User: The target is a methyltransferase type 11 domain-containing protein from Desulfovibrio, possibly just one domain of it.

Target sequence: MKWLNWNIKRDSALSKQQNLLQQCLAVWPRRGKTLLEINCSQGMFSPLLWECGFDLTVTELRPELRSQVAALMGGRAEILAASEDYLPFDDNFFDSVVLHLAATDKKGIDAAVREALRVASSGLAVTFWNSASLAYALHRIQGSKGSRSSWPGPVHNWWQVWRVLKNTKIGRLCGTSTLAGPRSFWDGICPLSCCTRVLRLPFGAWGVIRLDLESARPVTPMPLKIKRPRLSSPQPAMECGSKNSLNSS

Starting minibinder, 67 residues: MPDLSPEEREKIELQRRVYGEYRERKRGGRRLTREEFREIAEKMRRRHGYSEEALEWVLEQFEYDFQ

Predicted starting complex, target first:
Amino acid sequence: MKWLNWNIKRDSALSKQQNLLQQCLAVWPRRGKTLLEINCSQGMFSPLLWECGFDLTVTELRPELRSQVAALMGGRAEILAASEDYLPFDDNFFDSVVLHLAATDKKGIDAAVREALRVASSGLAVTFWNSASLAYALHRIQGSKGSRSSWPGPVHNWWQVWRVLKNTKIGRLCGTSTLAGPRSFWDGICPLSCCTRVLRLPFGAWGVIRLDLESARPVTPMPLKIKRPRLSSPQPAMECGSKNSLNSS
Amino acid sequence: MPDLSPEEREKIELQRRVYGEYRERKRGGRRLTREEFREIAEKMRRRHGYSEEALEWVLEQFEYDFQ
């Protein structure tokens, strides 16, 4: 099976990225929970997210990639064409969201994060190629020497991504990275990539930052410090709870 | 960044409404047929006053979600 073969290569760069994402999402409940994967590309992480137990929906604007993901997933995920900056979903439609910035330029980060947060009710994880890595520094040096080696996609600064998420002023942030050594060390055993993952260091070439939203209940007894009261709390859309309670027969 | 024309917004808004209703019906188990999907899209189009162009566009976006 294609996705089984895709997952078999041990110690590959991709397997390290998959392990990082899986570790980062491990704290999220999965049974009966929905997940949206934004910019799934070729579906490199979609089988993993499905195997984690989420009810998976993925988006990708490029029709040739949607066709590849449809073949890969075999009906296990719903697949939509959607732009990351104007998603066709209502607020809080998904429990969890994974946003890949690998297809997002620097000016698009804020809009993509805003929409991902709008549709997420419990958590958001953002993945990206990290410009604060040794491999990227070496890539730039090799490029100035006329090397033709290309980078896997758009890069973003770790602290810029962190700041965009922190400036939403909701939830709690946690981040980690992998692929820490030179690019030639990404495939194979690399203790440095393991160290960045375990120690949550921002110097790997591929990063994941997770935002746990306060409306989620990752810590059950005391979700809020300020106990009461809501002067102007609910949107008008809390109708089913309030109206049904009043008109209960 | 949403410098979308009114027509483009209408298409995405219809898509949003259709997908919401689709997920409600799908929670009952099976994927819907193309005809069932069209019924939902027509219902949402009429309810919210969207154009037939938006309907046709929306139906194309669900190519991989039919039975």
């Amino acid at each position: 099976m294609k996705w089984l073969n895709w997952n078999i290569k041990r110690d590959s760069a991709l397997s390290k990225q998959q392990n990082l994402l899986q570790q980062c999402l491990a704290v999220w409940p999965r049974r009966g929970k929905t997940l949206l994967e934004i910019n799934c590309s070729q579906g490199m992480f979609s089988p993993l997210l499905w195997e984690c137990g989420f009810d998976l929906t993925v988006t990708e604007l490029r029709p040739e990639l949607r066709s590849q993901v449809a073949a890969l997933m075999g009906g296990r995920a719903e697949i939509l064409a959607a732009s990351e900056d104007y998603l066709p979903f209502d607020d809080n439609f998904f429990d969890s969201v994974v946003l890949h910035l690998a297809a997002t330029d620097k000016k698009g980060i804020d809009a993509a994060v805003r929409e991902a947060l709008r549709v997420a009710s419990s958590g958001l994880a953002v993945t990206f190629w990290n410009s604060a890595s040794l491999a990227y520094a070496l890539h730039r040096i090799q490029g100035s020497k006329g090397s033709r080696s290309s980078w896997p996609g758009p890069v973003h600064n770790w602290w810029q991504v962190w700041r965009v998420l922190k400036n939403t002023k909701i939830g709690r942030l946690c981040g980690t990275s992998t692929l820490a050594g030179p690019r030639s060390f990404w495939d194979g055993i690399c203790p440095l990539s393991c160290c960045t993952r375990v120690l949550r260091l921002p110097f790997g070439a591929w990063g994941v930052i997770r935002l746990d939203l306060e409306s989620a209940r990752p810590v059950t007894p005391m979700p809020l410090k300020i106990k009461r009261p809501r002067l102007s709390s609910p949107q008008p859309a809390m109708e089913c709870g309030s109206k049904n309670s009043l008109n209960s027969s | 960044m949403p410098d979308l024309s009114p027509e483009e917004r209408e298409k995405i808004e219809l898509q949003r409404r259709v997908y919401g209703e689709y997920r409600e019906r799908k929670r009952g188990g099976r994927r819907l047929t193309r005809e069932e999907f069209r019924e939902i899209a027509e219902k949402m189009r009429r309810r919210h006053g969207y154009s037939e162009e938006a309907l046709e566009w929306v139906l194309e976006q669900f190519e991989y979600d039919f039975q």

What is the site like?

Expert: It centers on a target strand carrying Glu78, Ile79 and Leu80, followed by a loop with Ala81, Tyr86, Pro88, Phe89 and Phe93. The target's Asp55, Thr57, Arg66, Asp85 and Asp90 add polar groups. The binder meets this surface mainly with its first helix and its two ends. Every structure here, and every gain, loss or tie, is computed rather than measured.

User: Each candidate faces the incumbent, the best design so far. In the binder's first helix, Glu13 grazes target Tyr86. Is glutamate 13 to tyrosine deleterious to binding?

Expert: Yes, it is predicted to be deleterious. The candidate cannot be placed reliably on the target, which so faint an original contact doesn't explain.

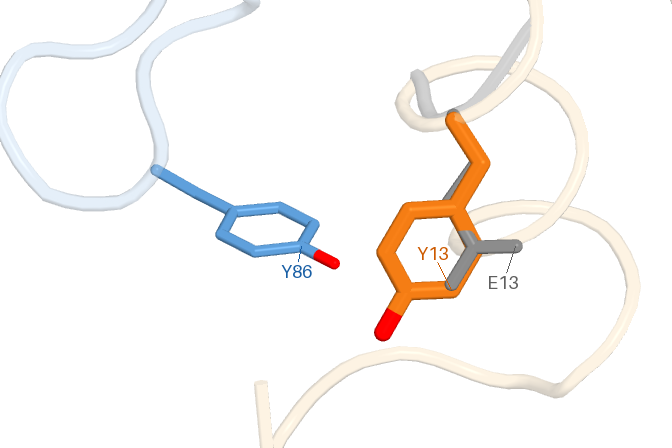
Glutamate 13 to tyrosine, overlaid on the earlier pose, with the old side chain gray, the new one orange and target Tyr86 blue. Throughout, dashed lines are the polar contacts of just the one model drawn; a bond that most other predictions lack is treated as absent in the text.

User: Binder Tyr19, in the same helix, lies against target Glu78, Leu80, Phe89 and Phe93 and hydrogen-bonds to Thr57 and Glu78. Is tyrosine 19 to phenylalanine an upgrade?

Expert: Yes, a predicted upgrade, and it becomes the incumbent. The pose shifts, and the ring keeps its packing partners without the hydrogen bonds. This largely hydrophobic patch may not repay the cost of stripping water from a hydroxyl.

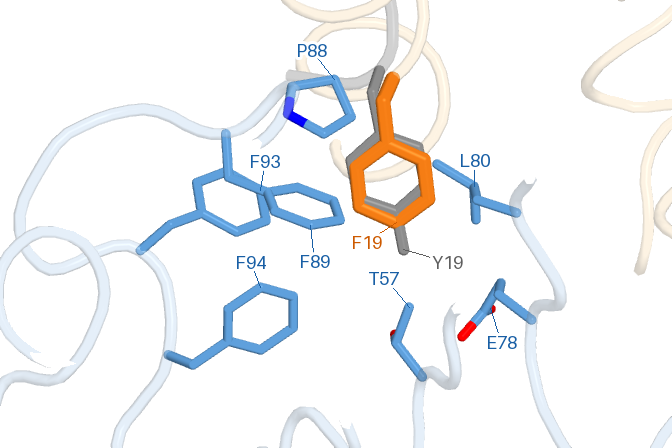
Tyrosine 19 to phenylalanine among target Thr57, Glu78, Leu80, Phe89 and Phe93.

User: The binder's helical Arg9 brushes target Tyr86, and its loop residue Arg31 brushes target Gly75. Can arginine 9 to leucine with arginine 31 to asparagine be regarded as beneficial?

Expert: No, the pair is computed to be highly detrimental. No dependable pose emerges. Those marginal contacts don't account for it, and neither substitution can be blamed alone.

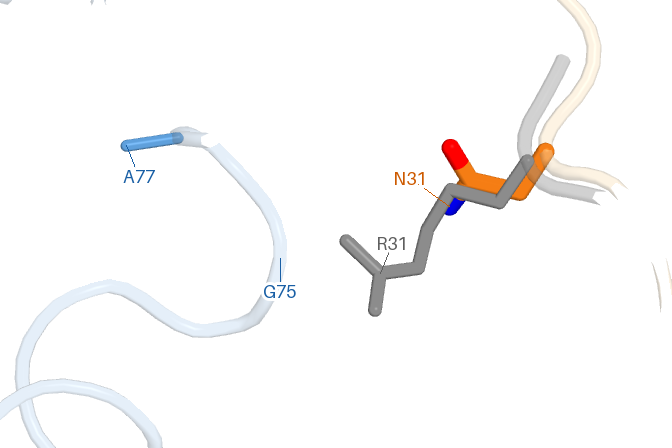
Arginine 31 to asparagine, overlaid on the earlier pose near target Gly75 and Ala77.

User: In the binder's C-terminal tail, Asp65 rests on target Glu78 and hydrogen-bonds to the Ile79 backbone. What happens if we go with aspartate 65 to tyrosine?

Expert: Predicted binding gets weaker. The tyrosine still meets target Glu78, but the hydrogen bond disappears and the pose moves. A bulky ring may fit poorly beside the strand.

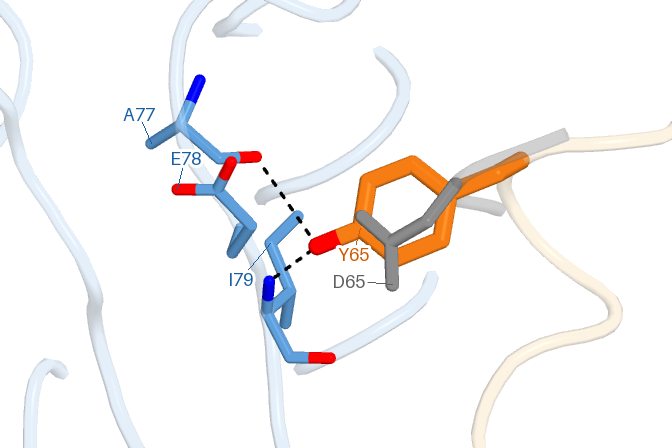
Aspartate 65 to tyrosine beside target Ala77, Glu78 and Ile79.

User: Binder Phe19 sits against target Glu78, Leu80, Phe89 and Phe93, and the tail's Tyr64 against target Arg66, Ser67, Ala70 and Ile79. Is phenylalanine 19 to tyrosine with tyrosine 64 to glutamine deleterious?

Expert: Yes, severely so in the prediction, which finds no trustworthy placement. Restoring the hydroxyl undoes an earlier gain, and removing the tail's ring may add to the damage, but their shares can't be separated.

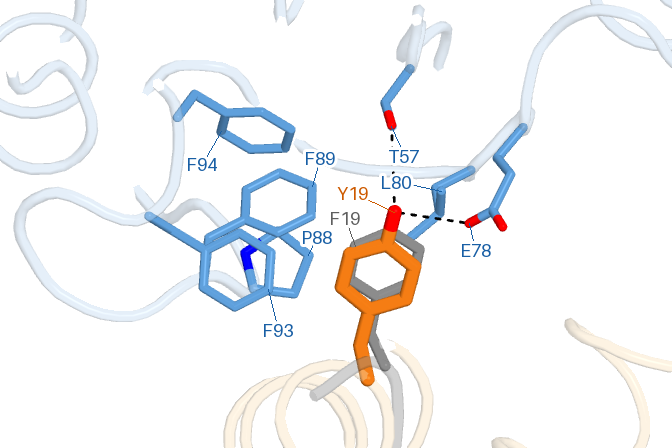
Phenylalanine 19 to tyrosine with target Glu78, Leu80, Phe89 and Phe93.

User: Gln61, in the binder's third helix, only skims target Ile79, Leu80 and Ala81. Is glutamine 61 to asparagine an upgrade?

Expert: Yes, a large predicted upgrade, carried forward alongside Phe19. In a shifted pose, Asn61 hydrogen-bonds to target Arg66 and settles against Ala81, pairing backbone to backbone. Binder Glu63 pairs likewise with target Ile79, while binder Tyr64 leaves the target helix. The shorter amide probably lets the tail lie along the strand's edge.

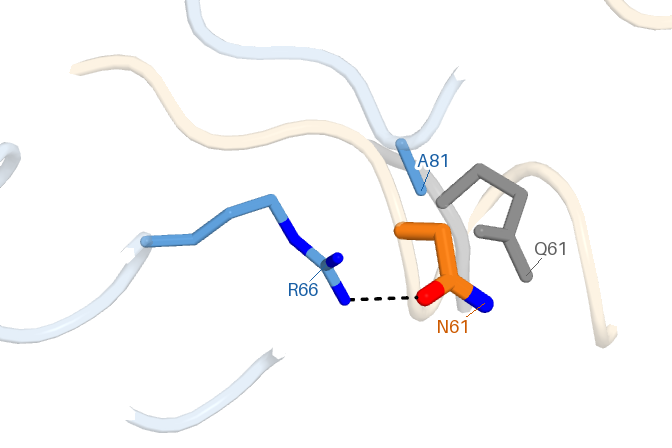
Glutamine 61 to asparagine with target Arg66 and Ala81.

User: Binder Asp65 now rests on target Gly75. Can aspartate 65 to asparagine be regarded as beneficial?

Expert: No, it is inconsequential as modelled, so the incumbent stays. Asn65 meets target Glu78 and Ile79 and hydrogen-bonds to the latter's backbone, while binder Asn61 trades its bond to target Arg66 for another to Ala81. Gains and losses seem to cancel.

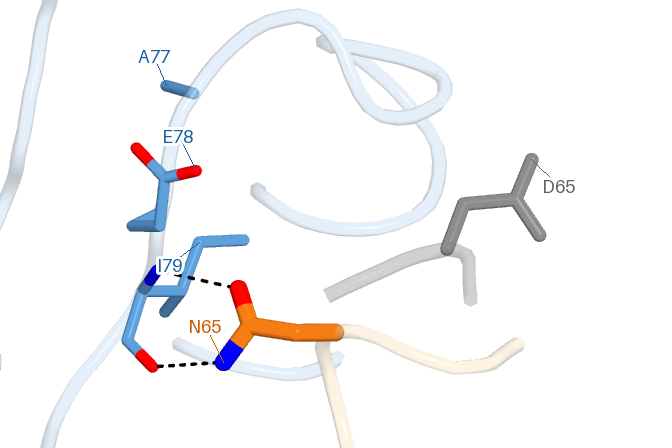
Aspartate 65 to asparagine beside target Ala77, Glu78 and Ile79.

User: Near the binder's N-terminus, Pro2 touches target Asp85 and Tyr86, and in its first helix Lys26 forms salt bridges with target Asp55 and Glu78. What happens with proline 2 to lysine plus lysine 26 to histidine?

Expert: Binding is expected to get much weaker. Lys2 finds no lasting partner, and His26 hardly reaches target Glu78. Histidine, shorter and mostly uncharged, plausibly serves this acidic patch badly, though the lost proline packing may matter too.

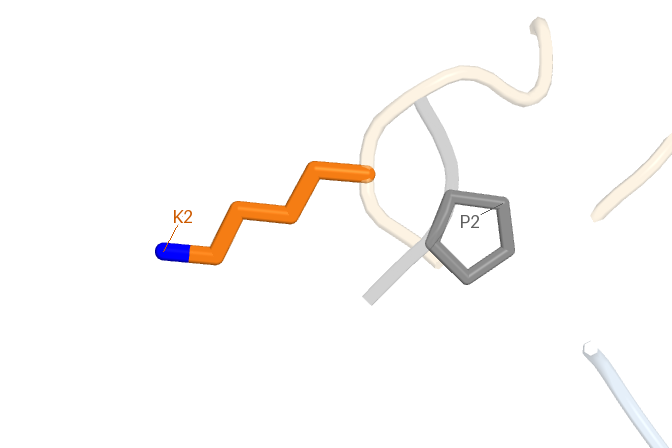
Proline 2 to lysine, with no target residue close enough to draw.

User: Tyr22, in the binder's first helix, leans on and hydrogen-bonds to target Glu78, and binder Glu63 lies against target Ile79 with their backbones paired. Is tyrosine 22 to arginine with glutamate 63 to leucine deleterious?

Expert: Yes, it is predicted to be strongly deleterious. Arg22 makes a salt bridge with target Glu78, but Leu63 loses steady contact, and binder Gln15 lets go of target Leu80 and Ala81. The new charge pair apparently can't offset the looser fit, whichever substitution causes it.

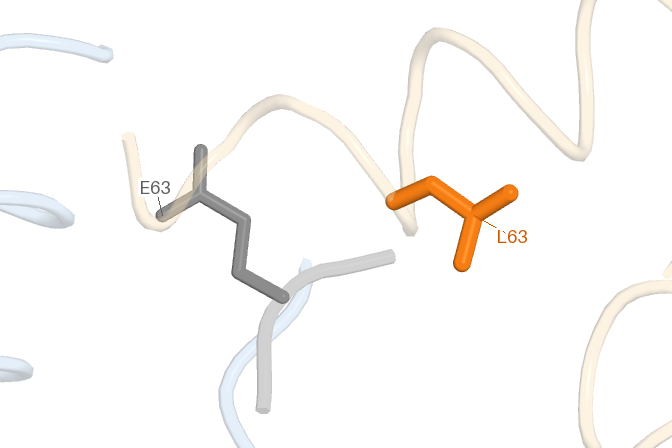
Glutamate 63 to leucine, with no target residue within drawing range.

User: Binder Phe19 still nestles among target Glu78, Leu80, Phe89 and Phe93. Is phenylalanine 19 to tyrosine, by itself, an upgrade?

Expert: No, a large computed downgrade. The hydrogen bonds to target Thr57 and Glu78 return, yet binder Asn61 loses target Arg66 and binder Glu63 loses its pairing with target Ile79. Satisfying the hydroxyl may pull the binder out of the arrangement its tail needs, so an added hydrogen bond can carry costs elsewhere.

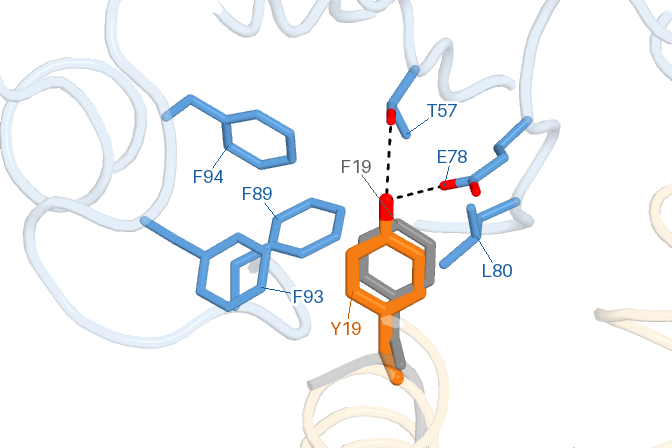
Phenylalanine 19 to tyrosine near target Thr57, Glu78, Leu80 and Phe93.

User: Ile12, in the binder's first helix, contacts target Tyr86 and Pro88, and binder Asn61 holds target Arg66 and Ala81. Can isoleucine 12 to tyrosine with asparagine 61 to isoleucine be regarded as beneficial?

Expert: No, it is very detrimental in the prediction. Tyr12 keeps only target Tyr86. Ile61 touches target Leu80 and Ala81 but makes no hydrogen bonds, and the tail's pairing with target Ile79 goes. Hydrophobic contact seems a poor replacement for those bonds, although Tyr12 could share the blame.

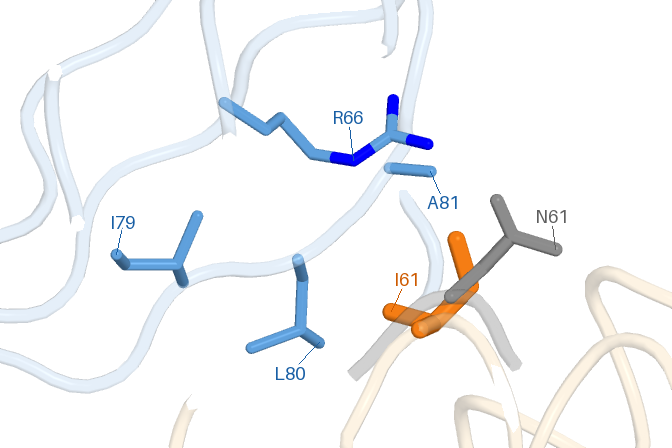
Asparagine 61 to isoleucine with target Arg66, Ile79, Leu80 and Ala81.

User: Binder Met1 lies on target Tyr86, and Arg23, in the binder's first helix, on target Phe93. What happens if we go with methionine 1 to proline and arginine 23 to lysine?

Expert: Modelled binding improves, and both join the incumbent. Pro1 has no stable contact, while Lys23 keeps target Phe93 and forms salt bridges with Asp55 and Glu78. Lysine's fit between those carboxylates is a plausible reason, but neither substitution is tested alone.

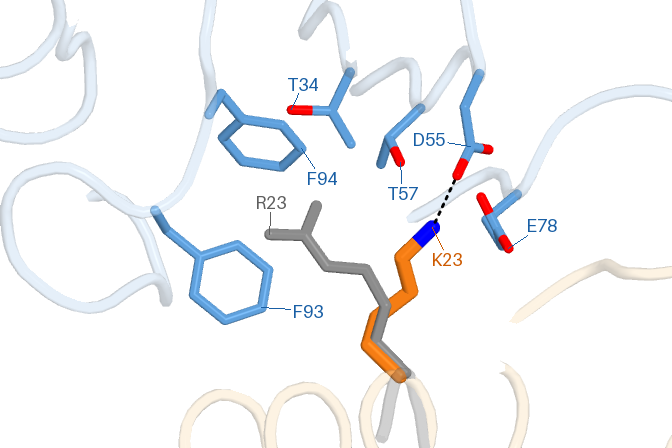
Arginine 23 to lysine among target Asp55, Thr57, Glu78 and Phe93.

User: Binder Asn61 remains bonded to target Arg66 and Ala81. Is asparagine 61 to glutamine deleterious?

Expert: Yes, the predicted loss is large. Gln61 keeps the packing and backbone bond with target Ala81 but misses Arg66. Since the amide is the same, the extra methylene probably puts it out of position.

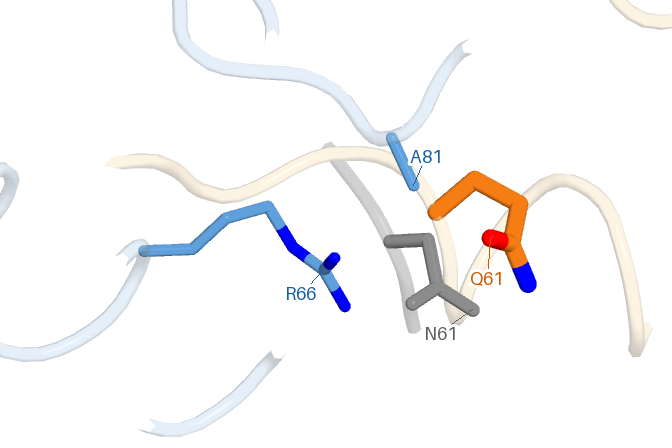
Asparagine 61 to glutamine beside target Arg66 and Ala81.

User: Binder Tyr64 now lies against target Ala77 and Glu78. Is tyrosine 64 to glutamate an upgrade?

Expert: No, a steep downgrade as computed. Glu64 touches target Ala70 instead, and binder Arg16 loses its salt bridge to target Asp90. Likely causes are the missing ring and a new negative charge that is unwelcome near target Glu78.

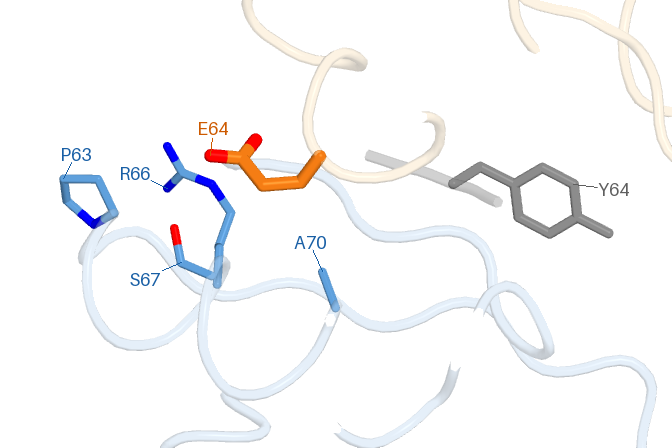
Tyrosine 64 to glutamate near target Pro63, Arg66, Ser67 and Ala70.

User: Besides that salt bridge, Arg16 in the binder's first helix covers target Pro88 and Phe89. Binder Glu63 contacts target Ala70 and Ile79. Can arginine 16 to tyrosine with glutamate 63 to valine be regarded as beneficial?

Expert: No, it is predicted to be markedly detrimental. Tyr16 keeps the packing but offers target Asp90 a hydrogen bond in place of the salt bridge. Val63 stays paired with target Ile79 and loses Ala70. The lost charge pair may matter, though the valine could as well.

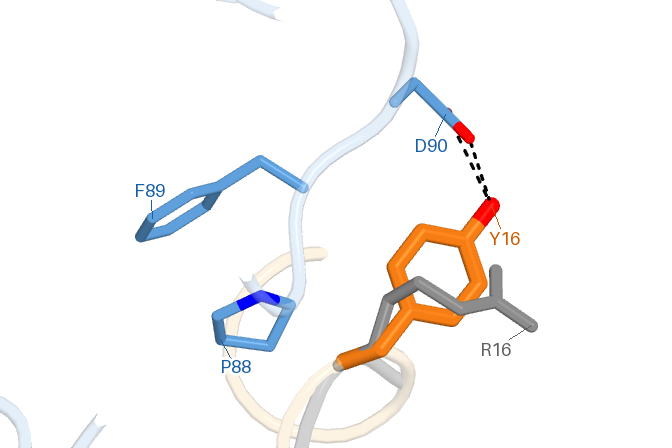
Arginine 16 to tyrosine against target Pro88, Phe89 and Asp90.

User: Leu4, in the binder's N-terminal loop, rests on target Tyr86. What happens with leucine 4 to lysine?

Expert: Nothing really; predicted binding is roughly unchanged, and leucine stays. Lys4 keeps target Tyr86 and adds a salt bridge to Asp85, but binder Pro2 loses target Asp85 and binder Lys26 loses target Asp55. It looks like an even trade.

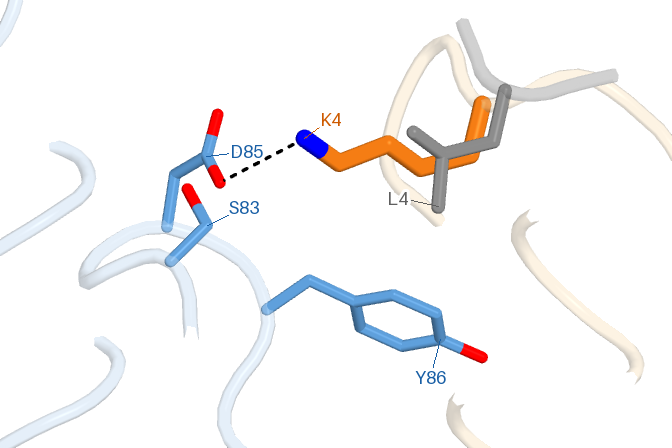
Leucine 4 to lysine near target Ser83, Asp85 and Tyr86.

User: Gln15, in the binder's first helix, touches target Leu80 and Pro88 and hydrogen-bonds to the Ala81 backbone. Binder Asn61 engages target Arg66 and Ala81. Is glutamine 15 to methionine with asparagine 61 to glutamine deleterious?

Expert: Yes, heavily so in the model. The pose shifts, Met15 retains only target Pro88, and Gln61 scarcely meets the target. Methionine can't replace the amide's hydrogen bond, but Gln61 is already costly alone, so methionine's share is uncertain.

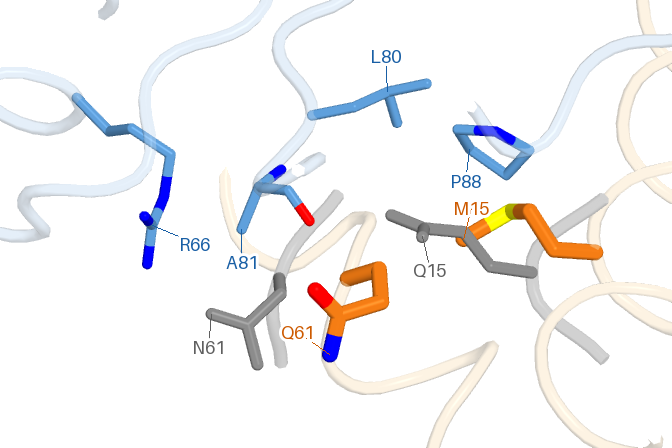
Glutamine 15 to methionine and asparagine 61 to glutamine with target Arg66, Leu80, Ala81 and Pro88.

User: Binder Asp65 still touches target Gly75. Is aspartate 65 to leucine an upgrade?

Expert: No, a predicted downgrade. Leu65 has no consistent partner, and binder Asn61 comes away from target Ala81. Taken with the tyrosine and asparagine results, this suggests the position prefers a small polar side chain.

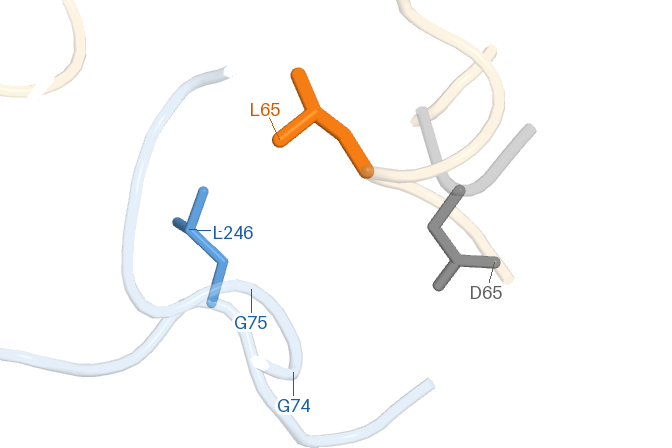
Aspartate 65 to leucine near target Gly74, Gly75 and Leu246.

User: Which design comes out best, and what does this target want from a binder?

Expert: The best carries tyrosine 19 to phenylalanine, glutamine 61 to asparagine, methionine 1 to proline and arginine 23 to lysine. It is predicted to bind far better than the start, with a confidently modelled interface.

Final sequence: PPDLSPEEREKIELQRRVFGEYKERKRGGRRLTREEFREIAEKMRRRHGYSEEALEWVLENFEYDFQ

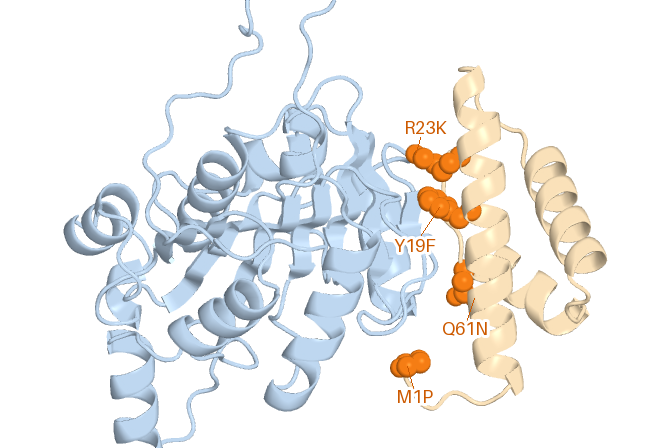
The whole final complex, with the target pale blue, the binder pale orange and side chains that differ from the start as orange spheres.

The predictions most clearly favor two binder residues, each tested alone in both directions: Phe19, a ring without a hydroxyl against target Leu80, Phe89 and Phe93, and Asn61, a short amide by target Arg66 and Ala81. With both present, the backbone of binder Glu63 can pair with target Ile79.

They also favor positive side chains facing the target's acids, with binder Lys23 and Lys26 at target Asp55 and Glu78, and binder Arg16 at target Asp90. That evidence comes from paired substitutions, as does the case for keeping binder Pro2 and Ile12 on target Tyr86, binder Gln15 by target Ala81 and binder Tyr22 on target Glu78. In the binder's tail, they prefer tyrosine over glutamate at 64 and aspartate or asparagine at 65, while binder position 4 accepts leucine or lysine.

They argue against a hydroxyl on the binder's ring at 19, a longer or hydrophobic side chain at 61, tyrosine at 13, bulky hydrophobic residues at 65, and any new contact that comes at the cost of the tail's backbone pairing.